# Side-chain edits to a minibinder against a Nocardiopsaceae ATPase domain

An exposed β-strand flanked by arginine-bearing loops and a short helix poses a mixed chemical problem: a partner must satisfy backbone hydrogen bonds, cover nonpolar side chains and accommodate charges, all in competition with water. Here the site belonged to a histidine kinase/HSP90-like ATPase domain-containing protein from Nocardiopsaceae, and the partner was an 80-residue minibinder. All structures were predicted and all outcomes computed from their interfaces, not measured.

Target sequence: MNESLTVPASAAMVPVVRHGVAALLAGFDRVDDAELIASELVTSAVRASTGAITVGVTDTGTVRIKVTDQRGHRPRRAGDFAVDEDAPDGLGLCSTLADAMGATCFRSGDYTTWAELSPGPALH

Starting binder: PSEKDALAALSVIYGKDENGEKYVEIDVEKTIAYYAAVYGDSPEAAEKNKEYAKEFVEDMRKIAKKEGLRLIVRNEELLN

The predicted pose of the binder on its target:
């Protein structure tokens, strides 16, 4: 499964995305975690984006949620990914719930944050 | 972002290892490629882009230390 949705950078879109993620991942045992992650990533994107936000959900045995926003064309540095007080917190709840997460800056000015969820723990 | 842009994208990965220890991972090859896409790849730019990548690694090392994260640097030899 590989679906995407593009929405305005508005806080009103957070519930829309959350419900969309829940519908796409019906039957996923971690759907509640996926909803919380999507909410946090979209909330961060709404605060930072100068344009529309694209939310992607893929499931190939591992669920990945991607949120892409528009942050402008200035060259990016380590501080743009850090958990410093003045940057969007990508490490908070998402880092607790997700198995892995990351961020990617493109030369276009696109900024993608992603989180991965495996179905319930298979190994301990 | 195009497939070309994805090959030249600046990325940071956060995760936990098998012991639950939090880490941050960066890749020098991708970092150099990003700065080459931003600033160009002339011989003069190549030296500056390598210096930008060195700065990125050192700044990430400071951030990782501050946040209690283990830093993993892929392809670090490319800074030699």
């Amino acid at each position: 499964m590989n679906e995407s949705l593009t929405v305005p950078a508005s806080a009103a879109m957070v519930p829309v995305v959350r419900h969309g993620v829940a519908a796409l991942l019906a039957g996923f045992d971690r759907v509640d975690d996926a909803e919380l992650i999507a909410s946090e990533l979209v909330t961060s994107a709404v605060r930072a984006s100068t344009g529309a936000i694209t939310v992607g959900v893929t499931d190939t045995g591992t669920v990945r949620i991607k949120v892409t926003d528009q942050r402008g064309h200035r060259p990016r540095r380590a501080g743009d990914f850090a958990v410093d007080e003045d940057a969007p917190d990508g490490l908070g709840l998402c880092s607790t719930l997700a198995d892995a997460m990351g961020a990617t800056c493109f030369r276009s000015g696109d900024y993608t944050t992603w989180a991965e969820l495996s179905p319930g723990p298979a190994l301990h | 972002p195009s497939e070309k842009d994805a090959l030249a994208a600046l990325s940071v990965i956060y995760g936990k290892d098998e012991n639950g220890e939090k880490y941050v991972e960066i890749d020098v090859e991708k970092t150099i490629a990003y700065y080459a896409a931003v600033y160009g790849d002339s011989p003069e730019a190549a030296e500056k882009n390598k210096e930008y990548a060195k700065e990125f690694v050192e700044d990430m090392r400071k951030i990782a230390k501050k946040e209690g994260l283990r830093l993993i640097v892929r392809n670090e030899e490319l800074l030699n």

Each variant was compared with the reference, the best design up to that point.

## V12K

Lysine replaced Val12 in the binder's first strand, which lay against target Phe81 and paired its backbone with target Ala103. Predicted affinity fell. The binder shifted, losing its hydrogen bonds to target Thr104 and Cys105, and the lysine only grazed target Ala100 and Met101. A charge probably suited this nonpolar spot poorly.

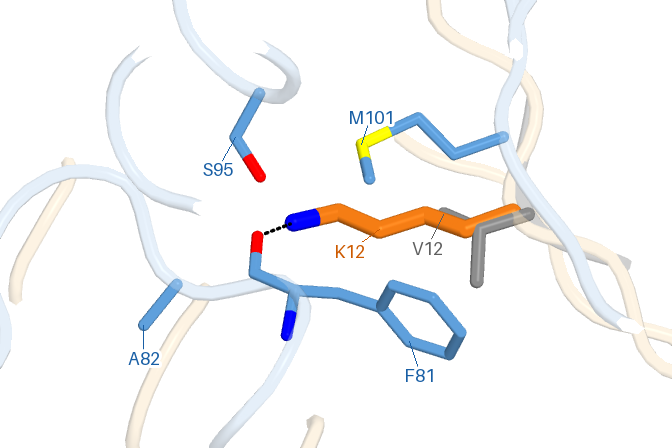
V12K near target Phe81, Ala82, Ser95 and Met101, with the old binder superposed on the new placement (old side chain gray, new orange, target residues blue). The close-ups each come from a single predicted structure, whose polar contacts are dashed; the discussion ignores those that don't recur across predictions.

## P1N

The binder's terminal Pro1, which rested on target Phe106, became asparagine. Predicted binding was essentially unchanged. Asn1 found no lasting partner, suggesting that the proline contact was dispensable.

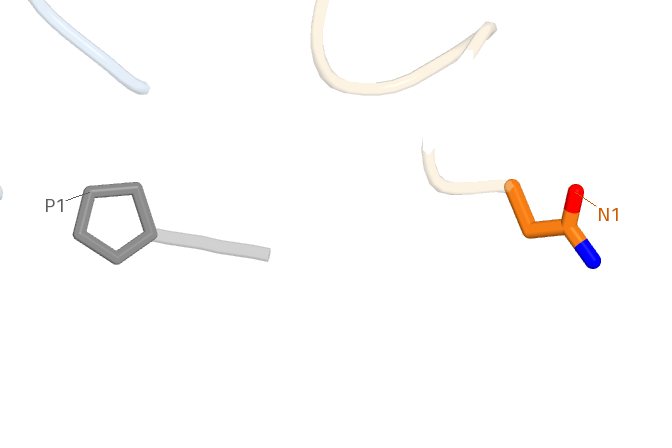
P1N, with the old binder superposed on the new placement and no target residue near enough to draw.

## E55V

Glu55, in the binder's second helix, had no persistent target contact and was changed to valine. Predicted affinity held level. Valine likewise stayed out of the interface.

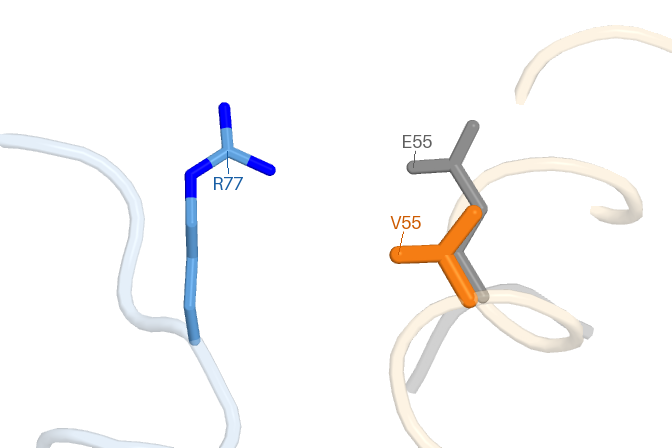
E55V with target Arg77.

## D5E + S11G

Binder Asp5, a loop residue brushing target Phe106, became glutamate, while strand residue Ser11, hydrogen-bonded to target Thr104, became glycine. By the model, this variant was far less likely to bind. It could not be placed reliably. Glycine may have loosened the strand as well as removing the hydroxyl, although neither edit was tested alone.

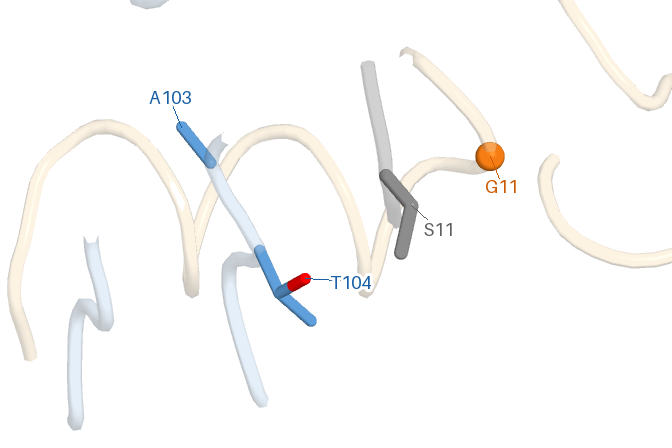
S11G near target Ala103 and Thr104, with the variant superposed on the reference.

## P1N + D5E + A6K

These edits altered binder loop residues that leaned on target Phe106 (Pro1) or skimmed it (Asp5 and Ala6). The modelled interface was about as good as before. Of the three, only Glu5 still brushed the ring; elsewhere, binder Tyr34 gained contact with it and binder Tyr14 lost its packing against target Met101. Tolerance of D5E here cast further suspicion on S11G.

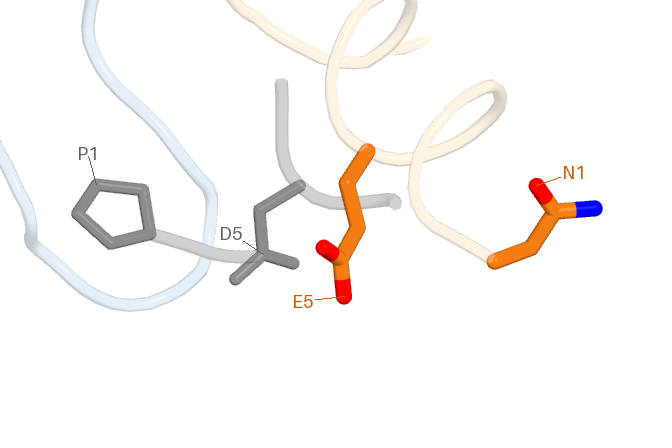
P1N and D5E, with the old binder superposed on the new placement and no target residue within drawing range.

## L10I + V38A + F56Y

Before these edits, binder Leu10 in the strand touched target Arg76 and Phe81 and paired with Cys105. Binder Val38, in the first helix, met target Pro75, and binder Phe56, in the second, met target Arg77, Ala78 and Phe81. Predicted affinity scarcely moved. The replacements kept those partners, apparently fitting comparably, although binder Ser11 traded its hydrogen bond to target Thr104 for packing.

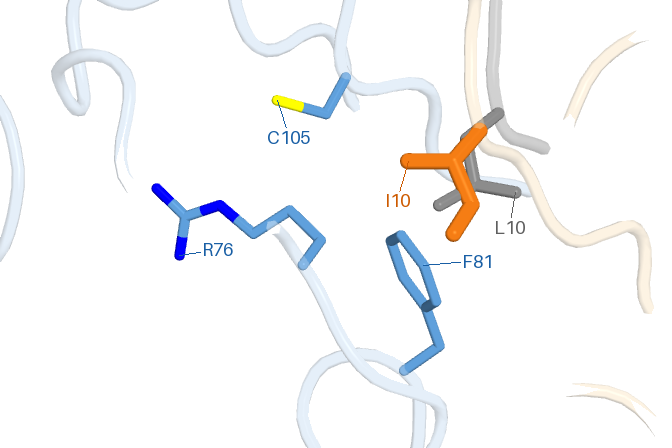
L10I with target Arg76, Phe81 and Cys105.

## P1Y + V12S

Tyrosine replaced binder Pro1, beside target Phe106, and serine replaced binder Val12, beside target Phe81. The pair was predicted to weaken binding greatly. No dependable arrangement of the complex emerged. Together with V12K, this suggested that position 12 needed a nonpolar side chain, though Tyr1 may have contributed.

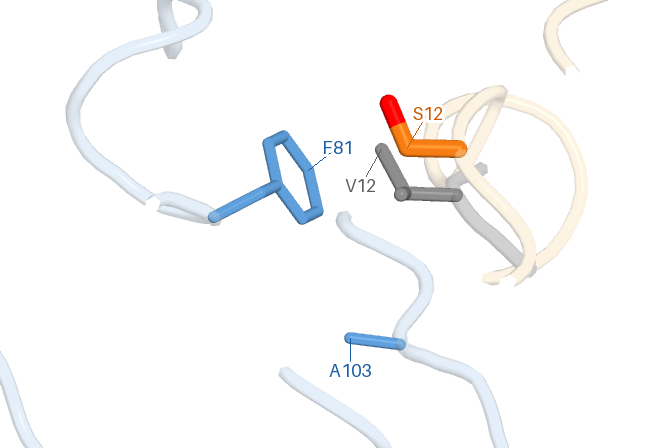
V12S near target Phe81 and Ala103, with the variant superposed on the reference.

## E55D

Binder Glu55, lacking a regular target partner, was shortened to aspartate. The model found binding about equally likely. Aspartate, like valine earlier, made no lasting contact.

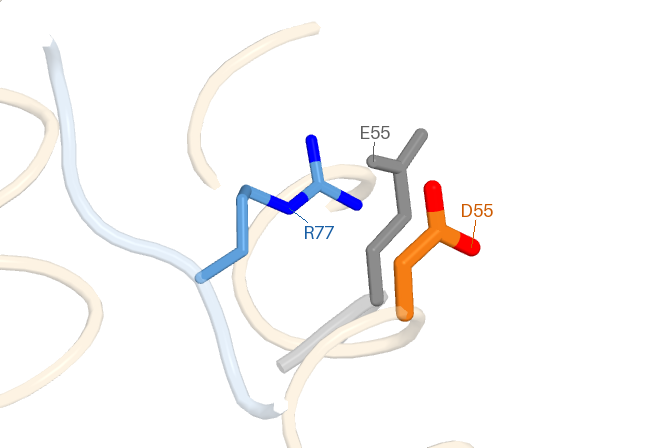
E55D with target Arg77.

## Y35V

Tyr35, in the binder's first helix, hydrogen-bonded to the backbone of target Arg76 and was exchanged for valine. Predicted affinity fell sharply. The binder's position became uncertain, plausibly because valine has neither the reach nor the hydroxyl to secure that target loop.

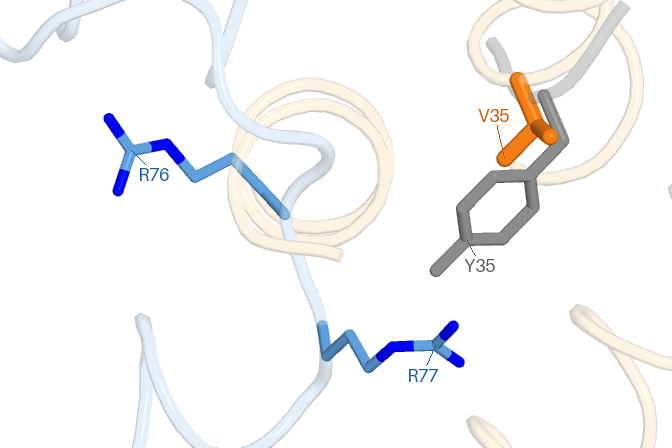
Y35V near target Arg76 and Arg77, with the variant superposed on the reference.

## D5E + I13L + Y34F

This variant changed binder Asp5, near target Phe106; binder Ile13, against target Trp114; and binder Tyr34, which touched target Arg76 and Cys105 and hydrogen-bonded to the arginine's backbone. The modelled interface deteriorated. The placement was too uncertain to assign contacts. The missing hydroxyl or leucine's lower strand preference could have been responsible.

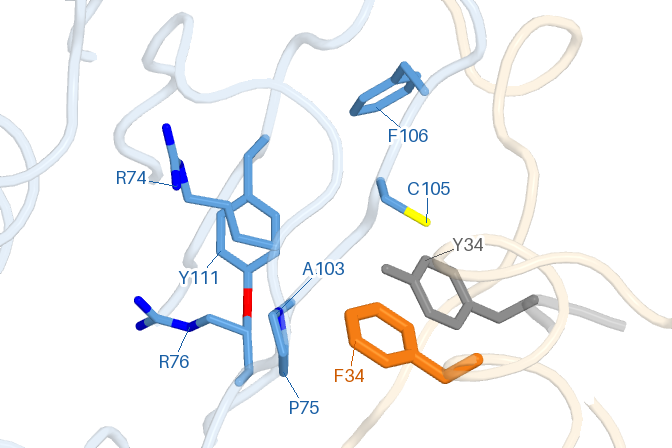
Y34F among target residues including Arg74, Pro75, Arg76 and Cys105.

## S11D

Aspartate replaced binder Ser11, the hydrogen-bond partner of target Thr104. Predicted affinity stayed about the same, leaving the starting design as the reference. Asp11 preserved the bond, which probably explained the tolerance.

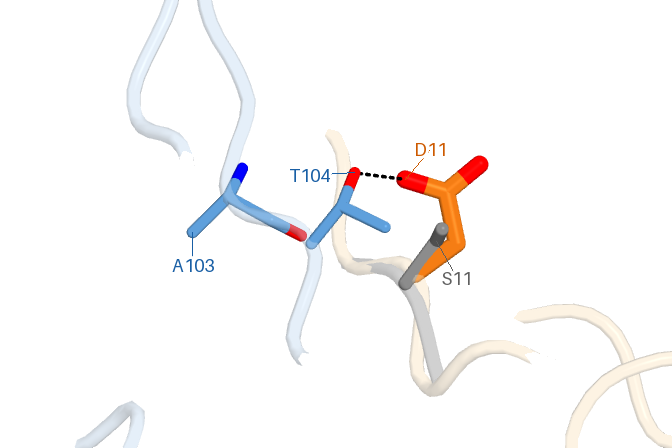
S11D with target Ala103 and Thr104.

## A9L

Ala9, in the binder's first strand, sat against target Phe106 and was enlarged to leucine. Predicted affinity rose, and this variant became the reference. Leu9 touched target Phe106 and Arg107 and formed a backbone hydrogen bond with Cys105. Nearby, binder Leu7 paired with the backbone of target Arg107, and binder Ala8 met target Phe106.

The larger side chain seemed to extend the strand pairing. This apparently outweighed the loss of binder Tyr34's hydrogen bond to target Arg76 and of packing by binder Pro1 and Ala37.

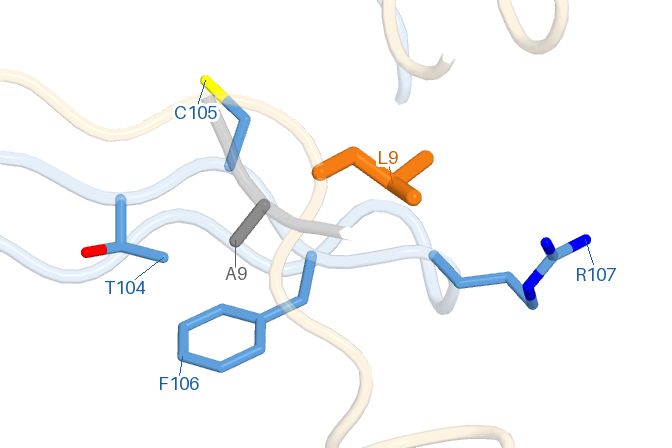
A9L with target Thr104, Cys105, Phe106 and Arg107.

## D59Y

With Leu9 retained, tyrosine replaced Asp59 in the binder's second helix, which only just reached target Ala78. The modelled interface deteriorated severely. Tyr59 settled on target Ala78 and Gly79, but binder Ala8, Phe56 and Ile63 lost contact with target Phe106, Arg77 and Ala78, respectively. The bulky ring probably disturbed its neighbours' fit.

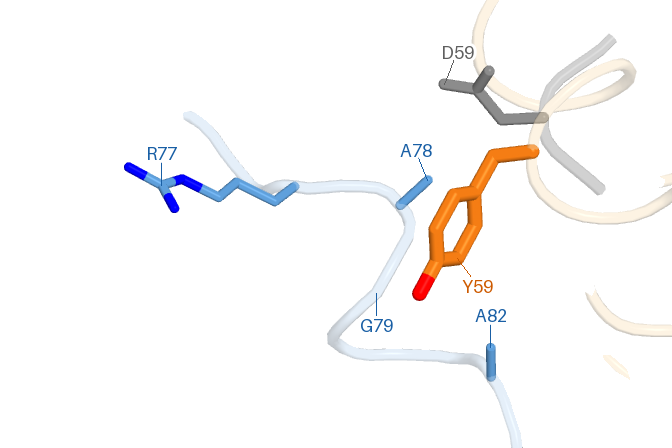
D59Y with target Arg77, Ala78, Gly79 and Ala82.

## L7E + S11E

Glutamates replaced binder Leu7, which lay along target Arg107 and paired with its backbone, and binder Ser11, bonded to target Thor104. The edits were predicted to strengthen binding, and both joined A9L in the reference. Glu7 kept leucine's contacts and added a salt bridge to Arg107, while Glu11 maintained the bond to Thor104. Charge pairing was a plausible cause, although the edits were not separated.

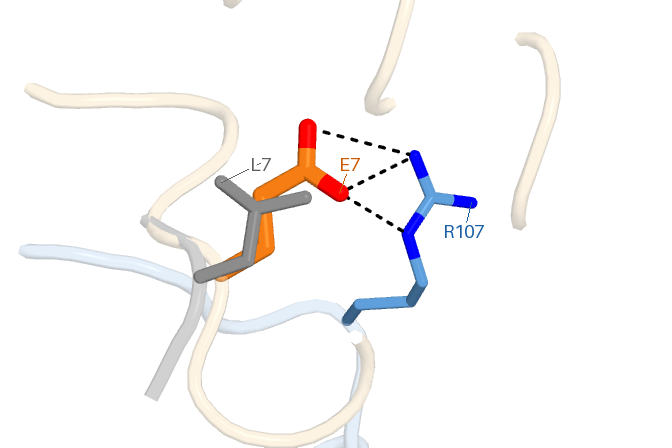
L7E with target Arg107.

## L9V + Y14V + E67Y

Besides binder Leu9, on target Phe106 and Arg107, this variant altered binder Tyr14, which touched target Val83 and Met101 and hydrogen-bonded to the Phe81 backbone. The remaining edit removed second-helix Glu67, which lay against target Val83 and the like-charged Asp84. Predicted affinity dropped steeply.

Val9 retained its partners, but Val14 lost the Phe81 bond and Met101 packing despite keeping its backbone pairing, and Tyr67 made only glancing contact. Binder Leu10 also left target Arg76, and binder Lys66 lost its salt bridge to target Asp84. Removing Tyr14 was a likely, though unisolated, cause.

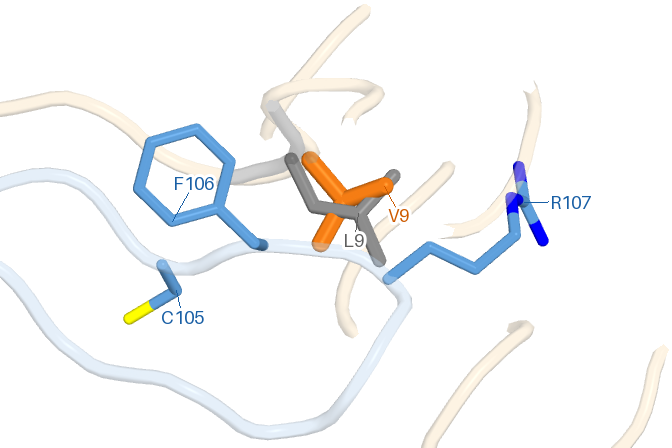
L9V with target Cys105, Phe106 and Arg107.

## P1M + A37V + E67M

Methionines replaced binder Pro1, by now disengaged, and binder Glu67, beside target Val83 and Asp84. Valine replaced first-helix Ala37, which grazed target His73. The modelled interface improved, and all three edits were kept.

Val37 packed against His73, Met67 kept glutamate's contacts without its charge, and Met1 remained free. Binder Asp59 gained a salt bridge to target Arg77. Both relieved repulsion and added packing may have helped.

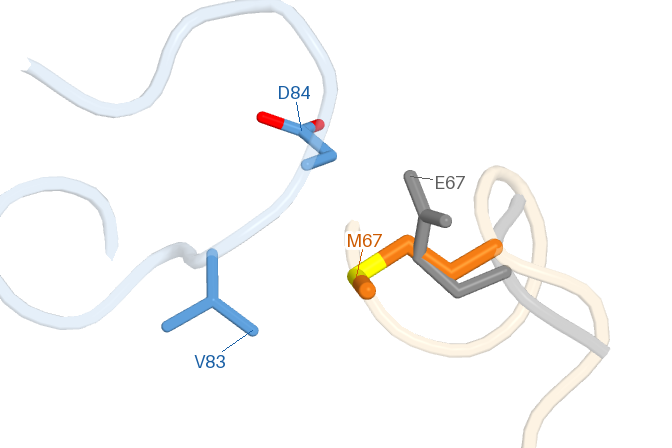
E67M with target Val83 and Asp84.

## P1M + L7E + A9L + S11E + A37V + E67M

The best design carried these six edits. By the model, it was far more likely to bind than the starting design, and its interface was predicted with confidence.

Final binder: MSEKDAEALLEVIYGKDENGEKYVEIDVEKTIAYYAVVYGDSPEAAEKNKEYAKEFVEDMRKIAKKMGLRLIVRNEELLN

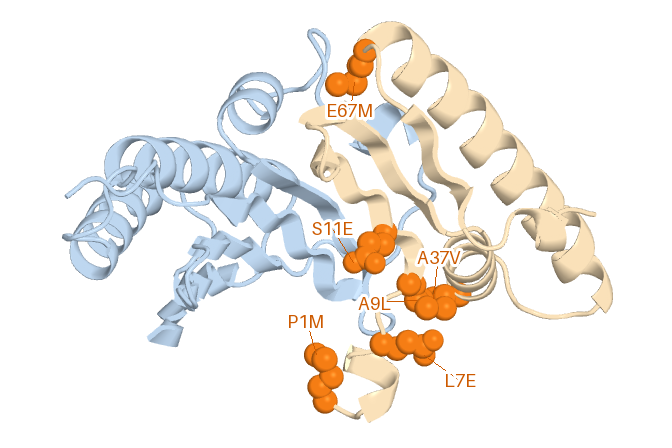
The final complex, with the target pale blue, the binder pale orange and side chains that differ from the start as orange spheres.

The predictions favored a binder segment, from position 5 to 14, pairing its backbone with target Ser108, Arg107, Cys105, Ala103 and Met101. Along it, they favored leucine over alanine at 9, nonpolar side chains at 10 and 12 against target Phe81, and a hydrogen-bonding residue at 11, with Ile13 and Tyr14 retained. In the binder's helices, Tyr34 and Tyr35 held the target loop around Arg76, while an aromatic residue at 56, with Met60 and Ile63, covered the target's short helix.

On the evidence of combined edits, the predictions also favored complementary charge: an acid at binder position 7 facing target Arg107, and a neutral, flexible side chain at 67 beside target Asp84. Binder positions 1 and 55 appeared permissive. The changes to avoid were lysine at 12, valine at 35 and a bulky ring at 59, and, less certainly, glycine at 11, serine at 12 and the loss of tyrosine at 14 or 34.